The starting design is a 71-residue minibinder, with two helices and two strands, set against a strand and neighbouring helices of a bacterial DUF4276 domain-containing protein.

Target sequence: MSQRRLQITILCEDRQQEVFVRYFLKKRGFTGNIKPIICLQGAGEQLVRDNYPKEVKAYRSKNYLSGMLVVLIDADNGTVENRLRQLNNALIEDSQEPRQPNERIAIFVPKRNIETWVHYLQGETVNETDAYTKFRENEAICKPGVEQLATQCSQGNLDVNTPPSLQAACGELQRLLPLLD

Starting design: MSKKEKKKELKKELKEIAEKLVEALNTDSDDAEDYKDEFFRLFDKYSGLSSISGSIIPNEGGKYQIKFFYD

This is the structural model for those sequences.
Amino acid sequence: MSQRRLQITILCEDRQQEVFVRYFLKKRGFTGNIKPIICLQGAGEQLVRDNYPKEVKAYRSKNYLSGMLVVLIDADNGTVENRLRQLNNALIEDSQEPRQPNERIAIFVPKRNIETWVHYLQGETVNETDAYTKFRENEAICKPGVEQLATQCSQGNLDVNTPPSLQAACGELQRLLPLLD
Amino acid sequence: MSKKEKKKELKKELKEIAEKLVEALNTDSDDAEDYKDEFFRLFDKYSGLSSISGSIIPNEGGKYQIKFFYD
């Protein structure tokens, strides 16, 4: 019987989101190749929204499962809850069931953007309404902070000043942990 | 080297690493992460010289591809 690797697909808007999740997952011990579906330039939000139903269908069609789908999409001017609703509505419009609690489908919604989280993890004071500078060509700078976050999420030791959208993301991961063992 | 010649050389390098990355993704090679890092490094350099768009995405058969549109 051949040994199977966990098959992880990241559906995300840009490089910063991909790097963030890849370091997080690796710190959590995922050993498989992490395969991106990502916009190289331009309309990353639209790419995620258009491909979410397709990737959920692909995930659901694999009956012997060692797969996981991780989705990142910024909230921008909206709320985390509105993005989650939008993604579920996209499934319903594609004649699929909404995401189920027992599925290995993680959705992370940075508010305002992923840069809010990265600047916070760098030790900066942030809020969820301002825009923060991108780390173009230096997206990997987030690694130490993301690795610390992965530990803190597991232990329930988030600082009280953690951005609310990041707190929600840790809750999403905690739902997934029993499904990944 | 002129900006036009630098752009042409980067485009060639970008296409070469894209092919390696696609192959690594489709064969579950452990090299995929290193190729992905190099791909994005070259993509960032090229996008500073020219308009480019694209995506990394599987086709209908589940095989990964990298789609580009260059000027």

All structures here are computed, and every verdict on binding is a prediction drawn from a modelled interface, not a measurement.

The binder's first strand runs along the target, with backbone hydrogen bonds from I56 to target I38 and from G54 to target L40. Binder F39, F40, F43, I56 and F68 gather around target L40, while binder I57, P58 and Y64 cover target I37. From the second helix, binder E33 forms a salt bridge with target K26, K36 with target E18, and D37 with target R15 and R22. Binder L25, D28 and S29 meet target N33 and K35. Each step makes a mutation in the template, the best design so far, and is compared with it.

Step 1, I56->K in the first strand, is predicted to be severely damaging. Isoleucine rests against target P36, I38 and L40 while its backbone pairs with I38. With lysine, the binder has no reliable modelled placement. The likely cause is a charge forced into a hydrophobic patch, along with the loss of a branched side chain that suits a strand. I56 stays.

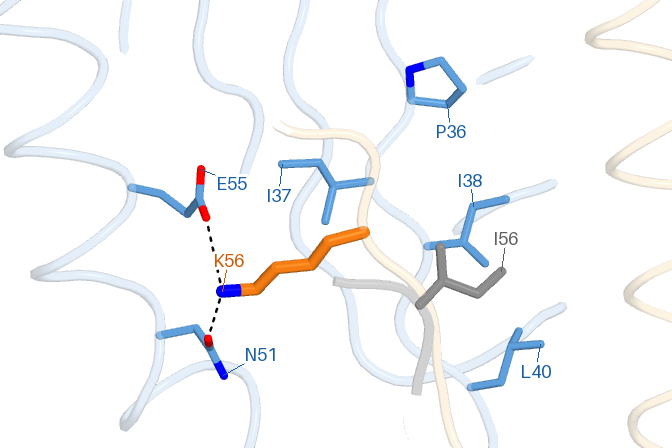
I56->K near target P36, I37, I38 and L40, with the old side chain in gray, the new one in orange and the target's residues in blue. Dashes in these pictures mark polar contacts in a single prediction; the description keeps to bonds found in a majority of the models.

In step 2, F43->R in the second helix is predicted to be very damaging. Phenylalanine belongs to the cluster around target L40, and the arginine variant cannot be placed on the target with confidence. A flexible, charged side chain is probably a poor substitute for a ring beside that leucine. The template keeps F43.

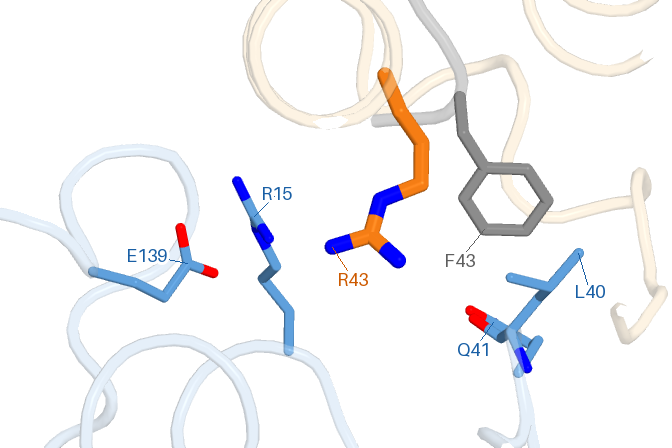
F43->R, with the variant laid onto the earlier design's pose, near target R15, L40, Q41 and E139.

Step 3 makes I57->F in the first strand, and the prediction is that it is damaging. Isoleucine sits snugly against target I37, whereas phenylalanine only grazes it. The larger, flat ring seems to fit this spot less well than a compact branched side chain, so added hydrophobic bulk gives less contact. I57 is retained.

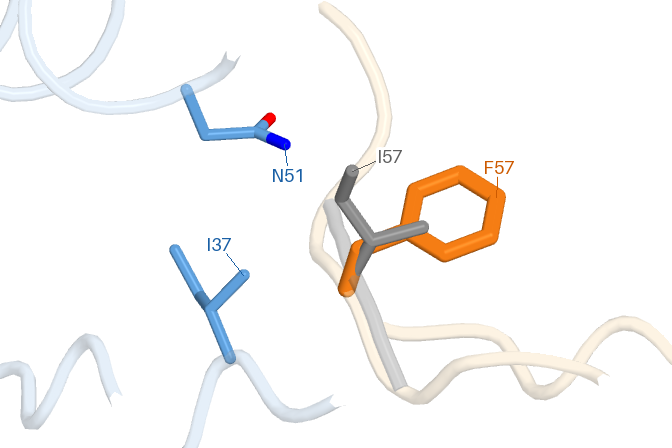
I57->F beside target I37 and N51.

F40->L, in the second helix, is step 4 and is predicted to be strongly damaging. Phenylalanine spans target R15, I38 and L40, but leucine holds on to R15 alone. Binder D44 trades its contact with target E137 for a salt bridge to R15, and binder Y64 leaves target I37 and hydrogen bonds to the backbone of target P36. These polar gains apparently cannot make up for the ring's reach into the hydrophobic patch. F40 remains.

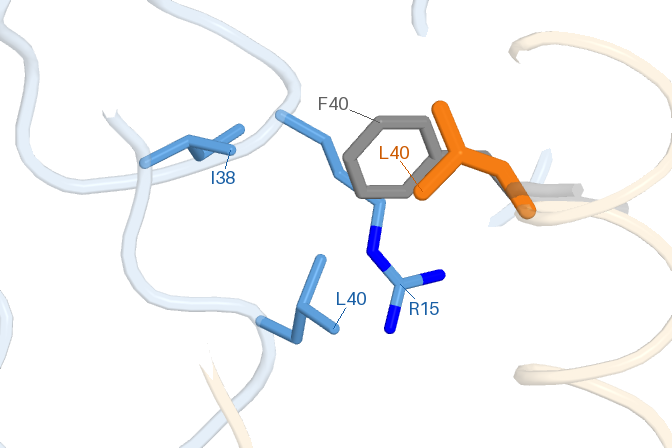
F40->L among target R15, I38 and L40.

For step 5, K67->N in the second strand is predicted to be tolerated, with no real change. Lysine only brushes target L40, and asparagine makes no lasting contact with the target. There seems to be little here to lose. The mutation is not carried forward.

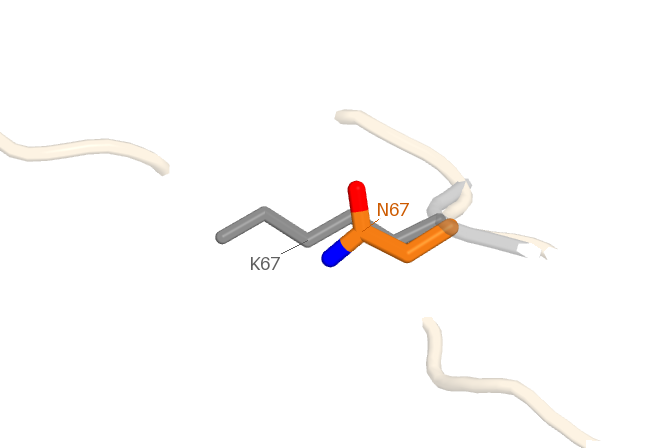
K67->N, with no target residue close enough to be drawn.

Step 6 is D28->Y, in the loop between the helices, and it is predicted to be damaging. Aspartate forms a salt bridge with target K35 and a backbone hydrogen bond with target N33. Tyrosine keeps the backbone bond, lies against target Q7, N33 and K35, and hydrogen bonds to K35. However, the salt bridge is gone, as is the backbone bond from binder S29 to target N33. The charge pair and the original loop geometry appear to be worth more than the wider contact. D28 stays.

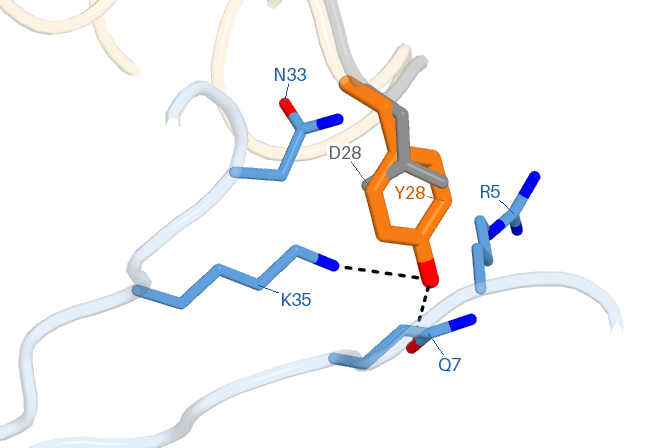
D28->Y near target R5, Q7, N33 and K35.

In step 7, A18->S in the first helix is predicted to be advantageous. Neither alanine nor serine makes steady contact with the target, so the contacts do not explain the gain. An indirect effect through the binder's own fold is possible, but that is conjecture. The design with S18 becomes the template.

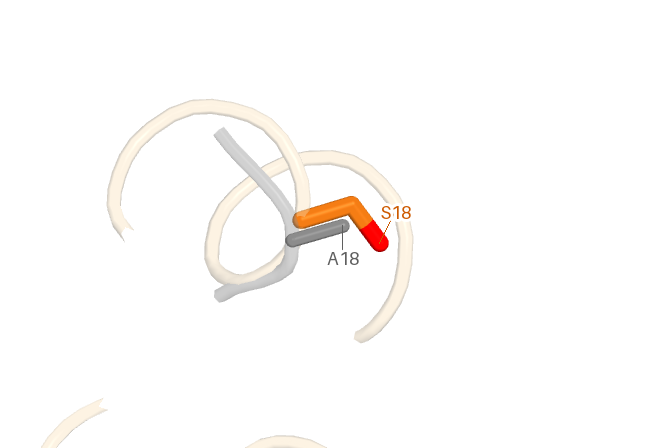
A18->S, with no target residue near enough to be shown.

Step 8 brings G54->F to the first strand and is predicted to be heavily damaging. Glycine's contribution is its backbone hydrogen bond with target L40. Phenylalanine preserves this and leans on target I38 and L40, while binder S53, S55 and F69 pick up target L40, C39 and Q41 respectively. Yet binder F39 and F40 both lose hold of target L40, and the salt bridge from binder E33 to target K26 breaks. The new ring probably crowds the second helix off the target, which suggests that glycine's lack of a side chain leaves necessary room. G54 is kept.

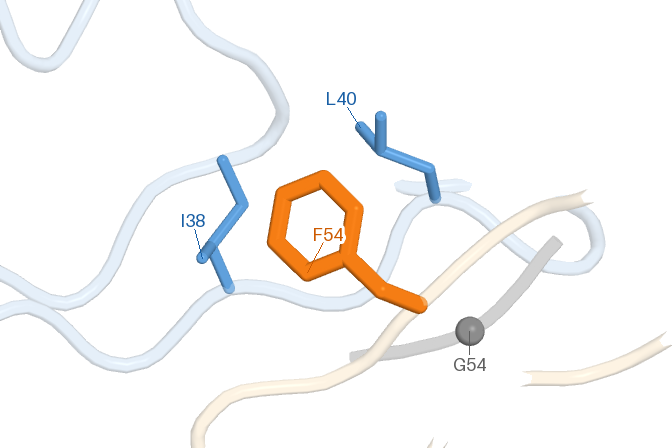
G54->F beside target I38 and L40.

The mutation in step 9, D44->Y in the second helix, is predicted to be advantageous. Aspartate touches target E137 and sits close to the like charge of target E139. Tyrosine lies along target R136, E137 and E139 and hydrogen bonds to E139, although binder K36 loses its contact with target P36. The gain plausibly comes from replacing a repelled negative charge with a broad, neutral side chain that can donate a hydrogen bond. Y44 joins S18 in the template.

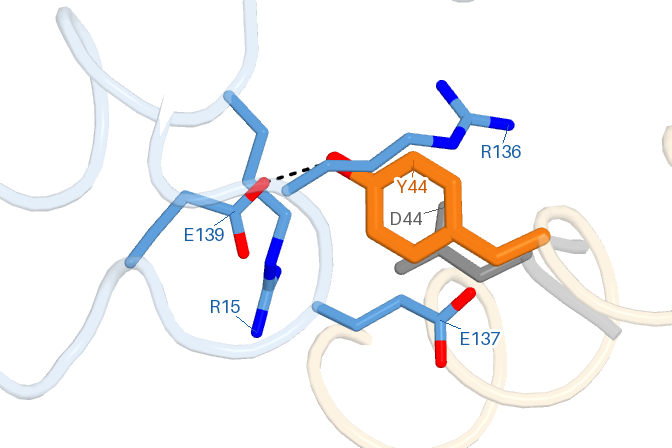
D44->Y near target R15, R136, E137 and E139.

At step 10, S53->K in the first strand is predicted to be tolerated, leaving things about level. Serine and lysine both rest against target Q41. The added length and charge find no new partner, which may be why so little changes. The template keeps S53.

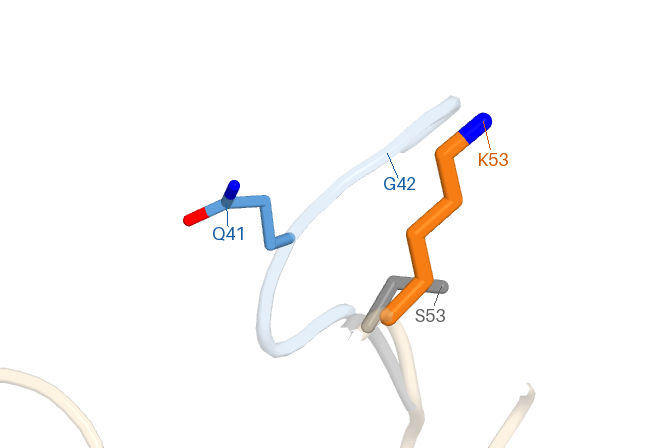
S53->K next to target Q41 and G42.

Step 11, S55->A in the same strand, is predicted to be neutral. Serine makes only glancing contact with target I38, C39, L40 and L47, and alanine does the same. The hydroxyl group appears to add little, and either small residue fits. The mutation is set aside.

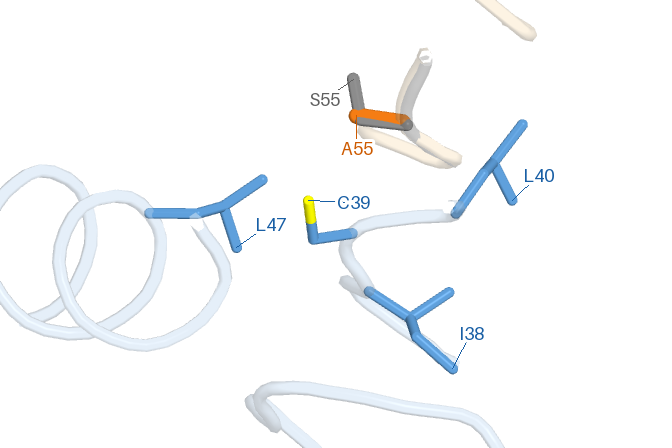
S55->A among target I38, C39, L40 and L47.

In step 12, F43->Y in the second helix is predicted to be tolerated, without a clear gain. In the current template, phenylalanine touches target L40 and Q41. Tyrosine stays against L40 and hydrogen bonds to Q41. Elsewhere, binder L25 gains contact with target K35, while binder E33 loses a salt bridge to target R22 and binder S53 leaves target Q41. Set beside the arginine of step 2, this suggests that the position needs its aromatic ring but can accept a polar tip. F43 stays.

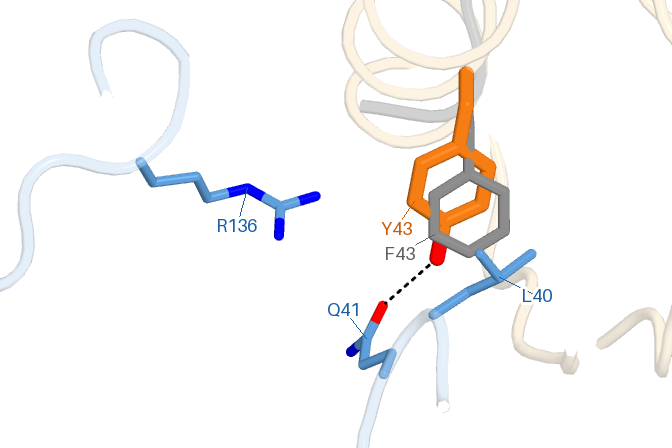
F43->Y near target L40, Q41 and R136.

Step 13 makes K36->L in the second helix, which is predicted to be advantageous. Lysine forms a salt bridge with target E18 but also lies near the positive charge of target R22. Leucine gives up the salt bridge and settles against target P36, while binder L25 gains contact with target K35 and binder F40 with target I38. Relief from repulsion and a closer hydrophobic fit probably outweigh the lost charge pair. L36 enters the template alongside S18 and Y44.

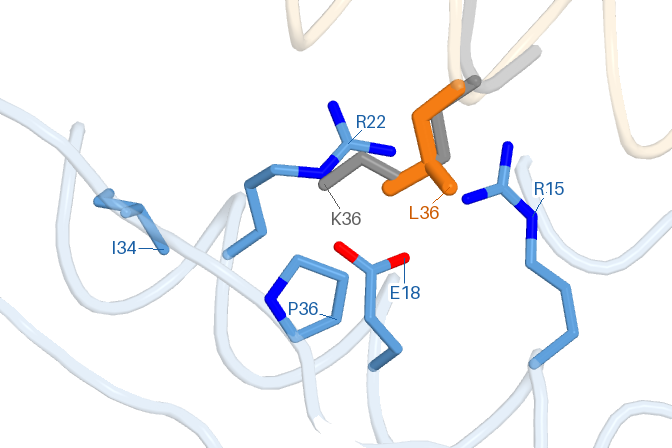
K36->L among target R15, E18, R22, I34 and P36.

A32->M in the second helix, step 14, is predicted to be tolerated and to make little difference. Alanine has no persistent contact with the target, and the longer methionine just reaches target I34. So light a touch is presumably too little to matter. A32 remains.

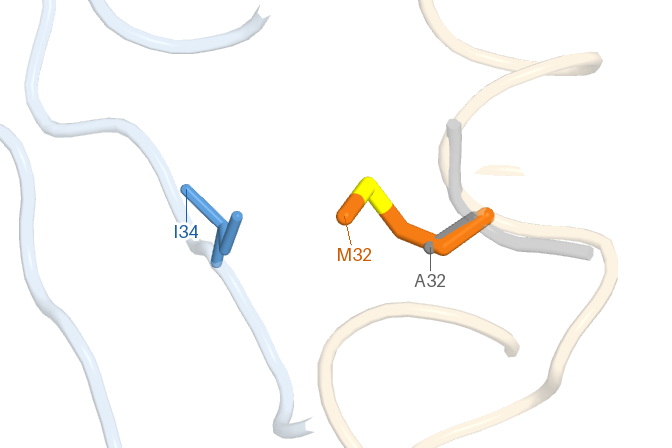
A32->M beside target I34.

For step 15, K6->R in the first helix is predicted to be neutral. Neither side chain engages the target in any steady way, and the positive charge is conserved, so an unchanged result is unsurprising. The template keeps K6.

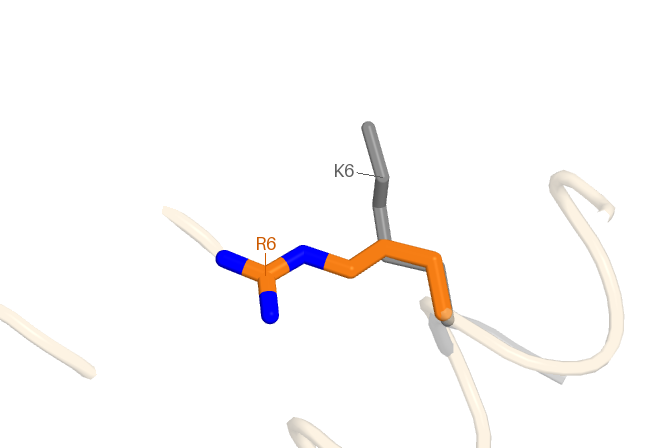
K6->R, with no target residue within drawing range.

Step 16, I57->V in the first strand, is predicted to be tolerated, about even with the template. Valine is one carbon smaller than isoleucine and still sits against target I37. Together with the phenylalanine of step 3, this points to a preference for a compact, branched hydrophobic residue. I57 is retained.

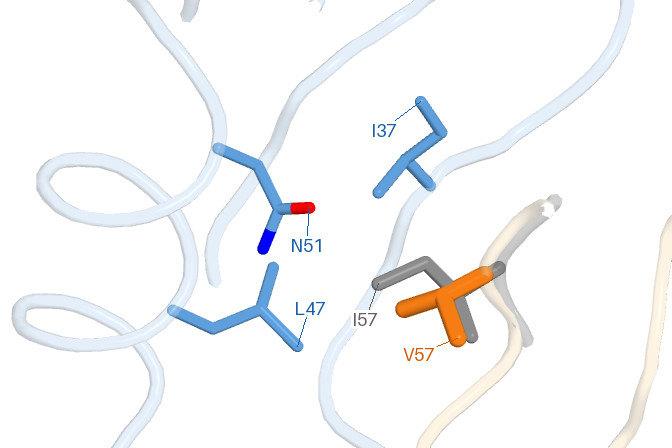
I57->V near target I37, L47 and N51.

In step 17, K67->I in the second strand is predicted to be tolerated, with no appreciable shift. Lysine's faint contact with target L40 disappears, and isoleucine makes no stable contact in its place. Charged, polar and hydrophobic residues all fare alike here, probably because the position lies outside the working interface. K67 stays.

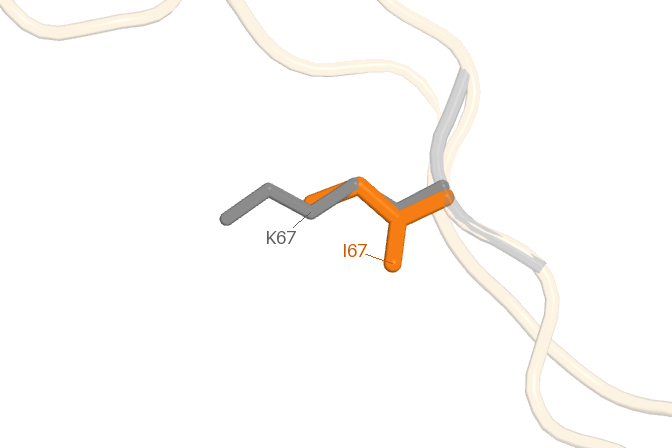
K67->I, with no target residue lying close enough to appear.

The best design overall is the template from step 13, carrying A18->S, D44->Y and K36->L. Its interface is modelled with confidence, and it is predicted to bind far better than the starting design.

Final design: MSKKEKKKELKKELKEISEKLVEALNTDSDDAEDYLDEFFRLFYKYSGLSSISGSIIPNEGGKYQIKFFYD

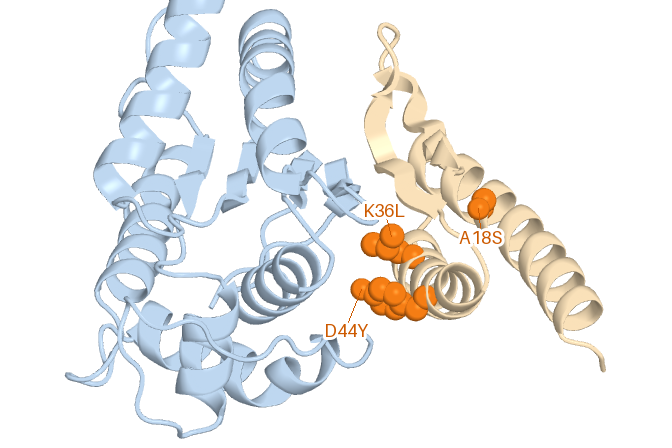
The whole final complex, with the target in pale blue, the binder in pale orange and the side chains that differ from the start as orange spheres.

Against this target, the predictions favor a binder strand that pairs with the backbone of target I38 and L40, with hydrophobic side chains closed around those residues. On the binder, that means isoleucine at 56, phenylalanine at 40, phenylalanine or tyrosine at 43, and glycine at 54 to leave room. Binder F39 and F68 complete the cluster, though neither was varied. Target I37 is best met by isoleucine or valine at binder position 57, supported by P58 and Y64.

Around this core, the predictions favor side chains matched to all the nearby charges. Binder D28 pairs with target K35, and the unvaried E33 and D37 serve target R15, R22 and K26. Where a binder charge faces a like charge, a neutral residue that adds contact does better: tyrosine at 44 by target E137 and E139, and leucine at 36 by target R22 and P36. Serine is favored at binder position 18 for reasons the contacts do not reveal, while positions 6, 32, 53, 55 and 67 are indifferent to the mutations tried. The changes to avoid in the binder are a positive charge at 43 or 56, a bulky ring at 54 or 57, a smaller side chain at 40, and trading the salt bridge at 28 for extra surface contact.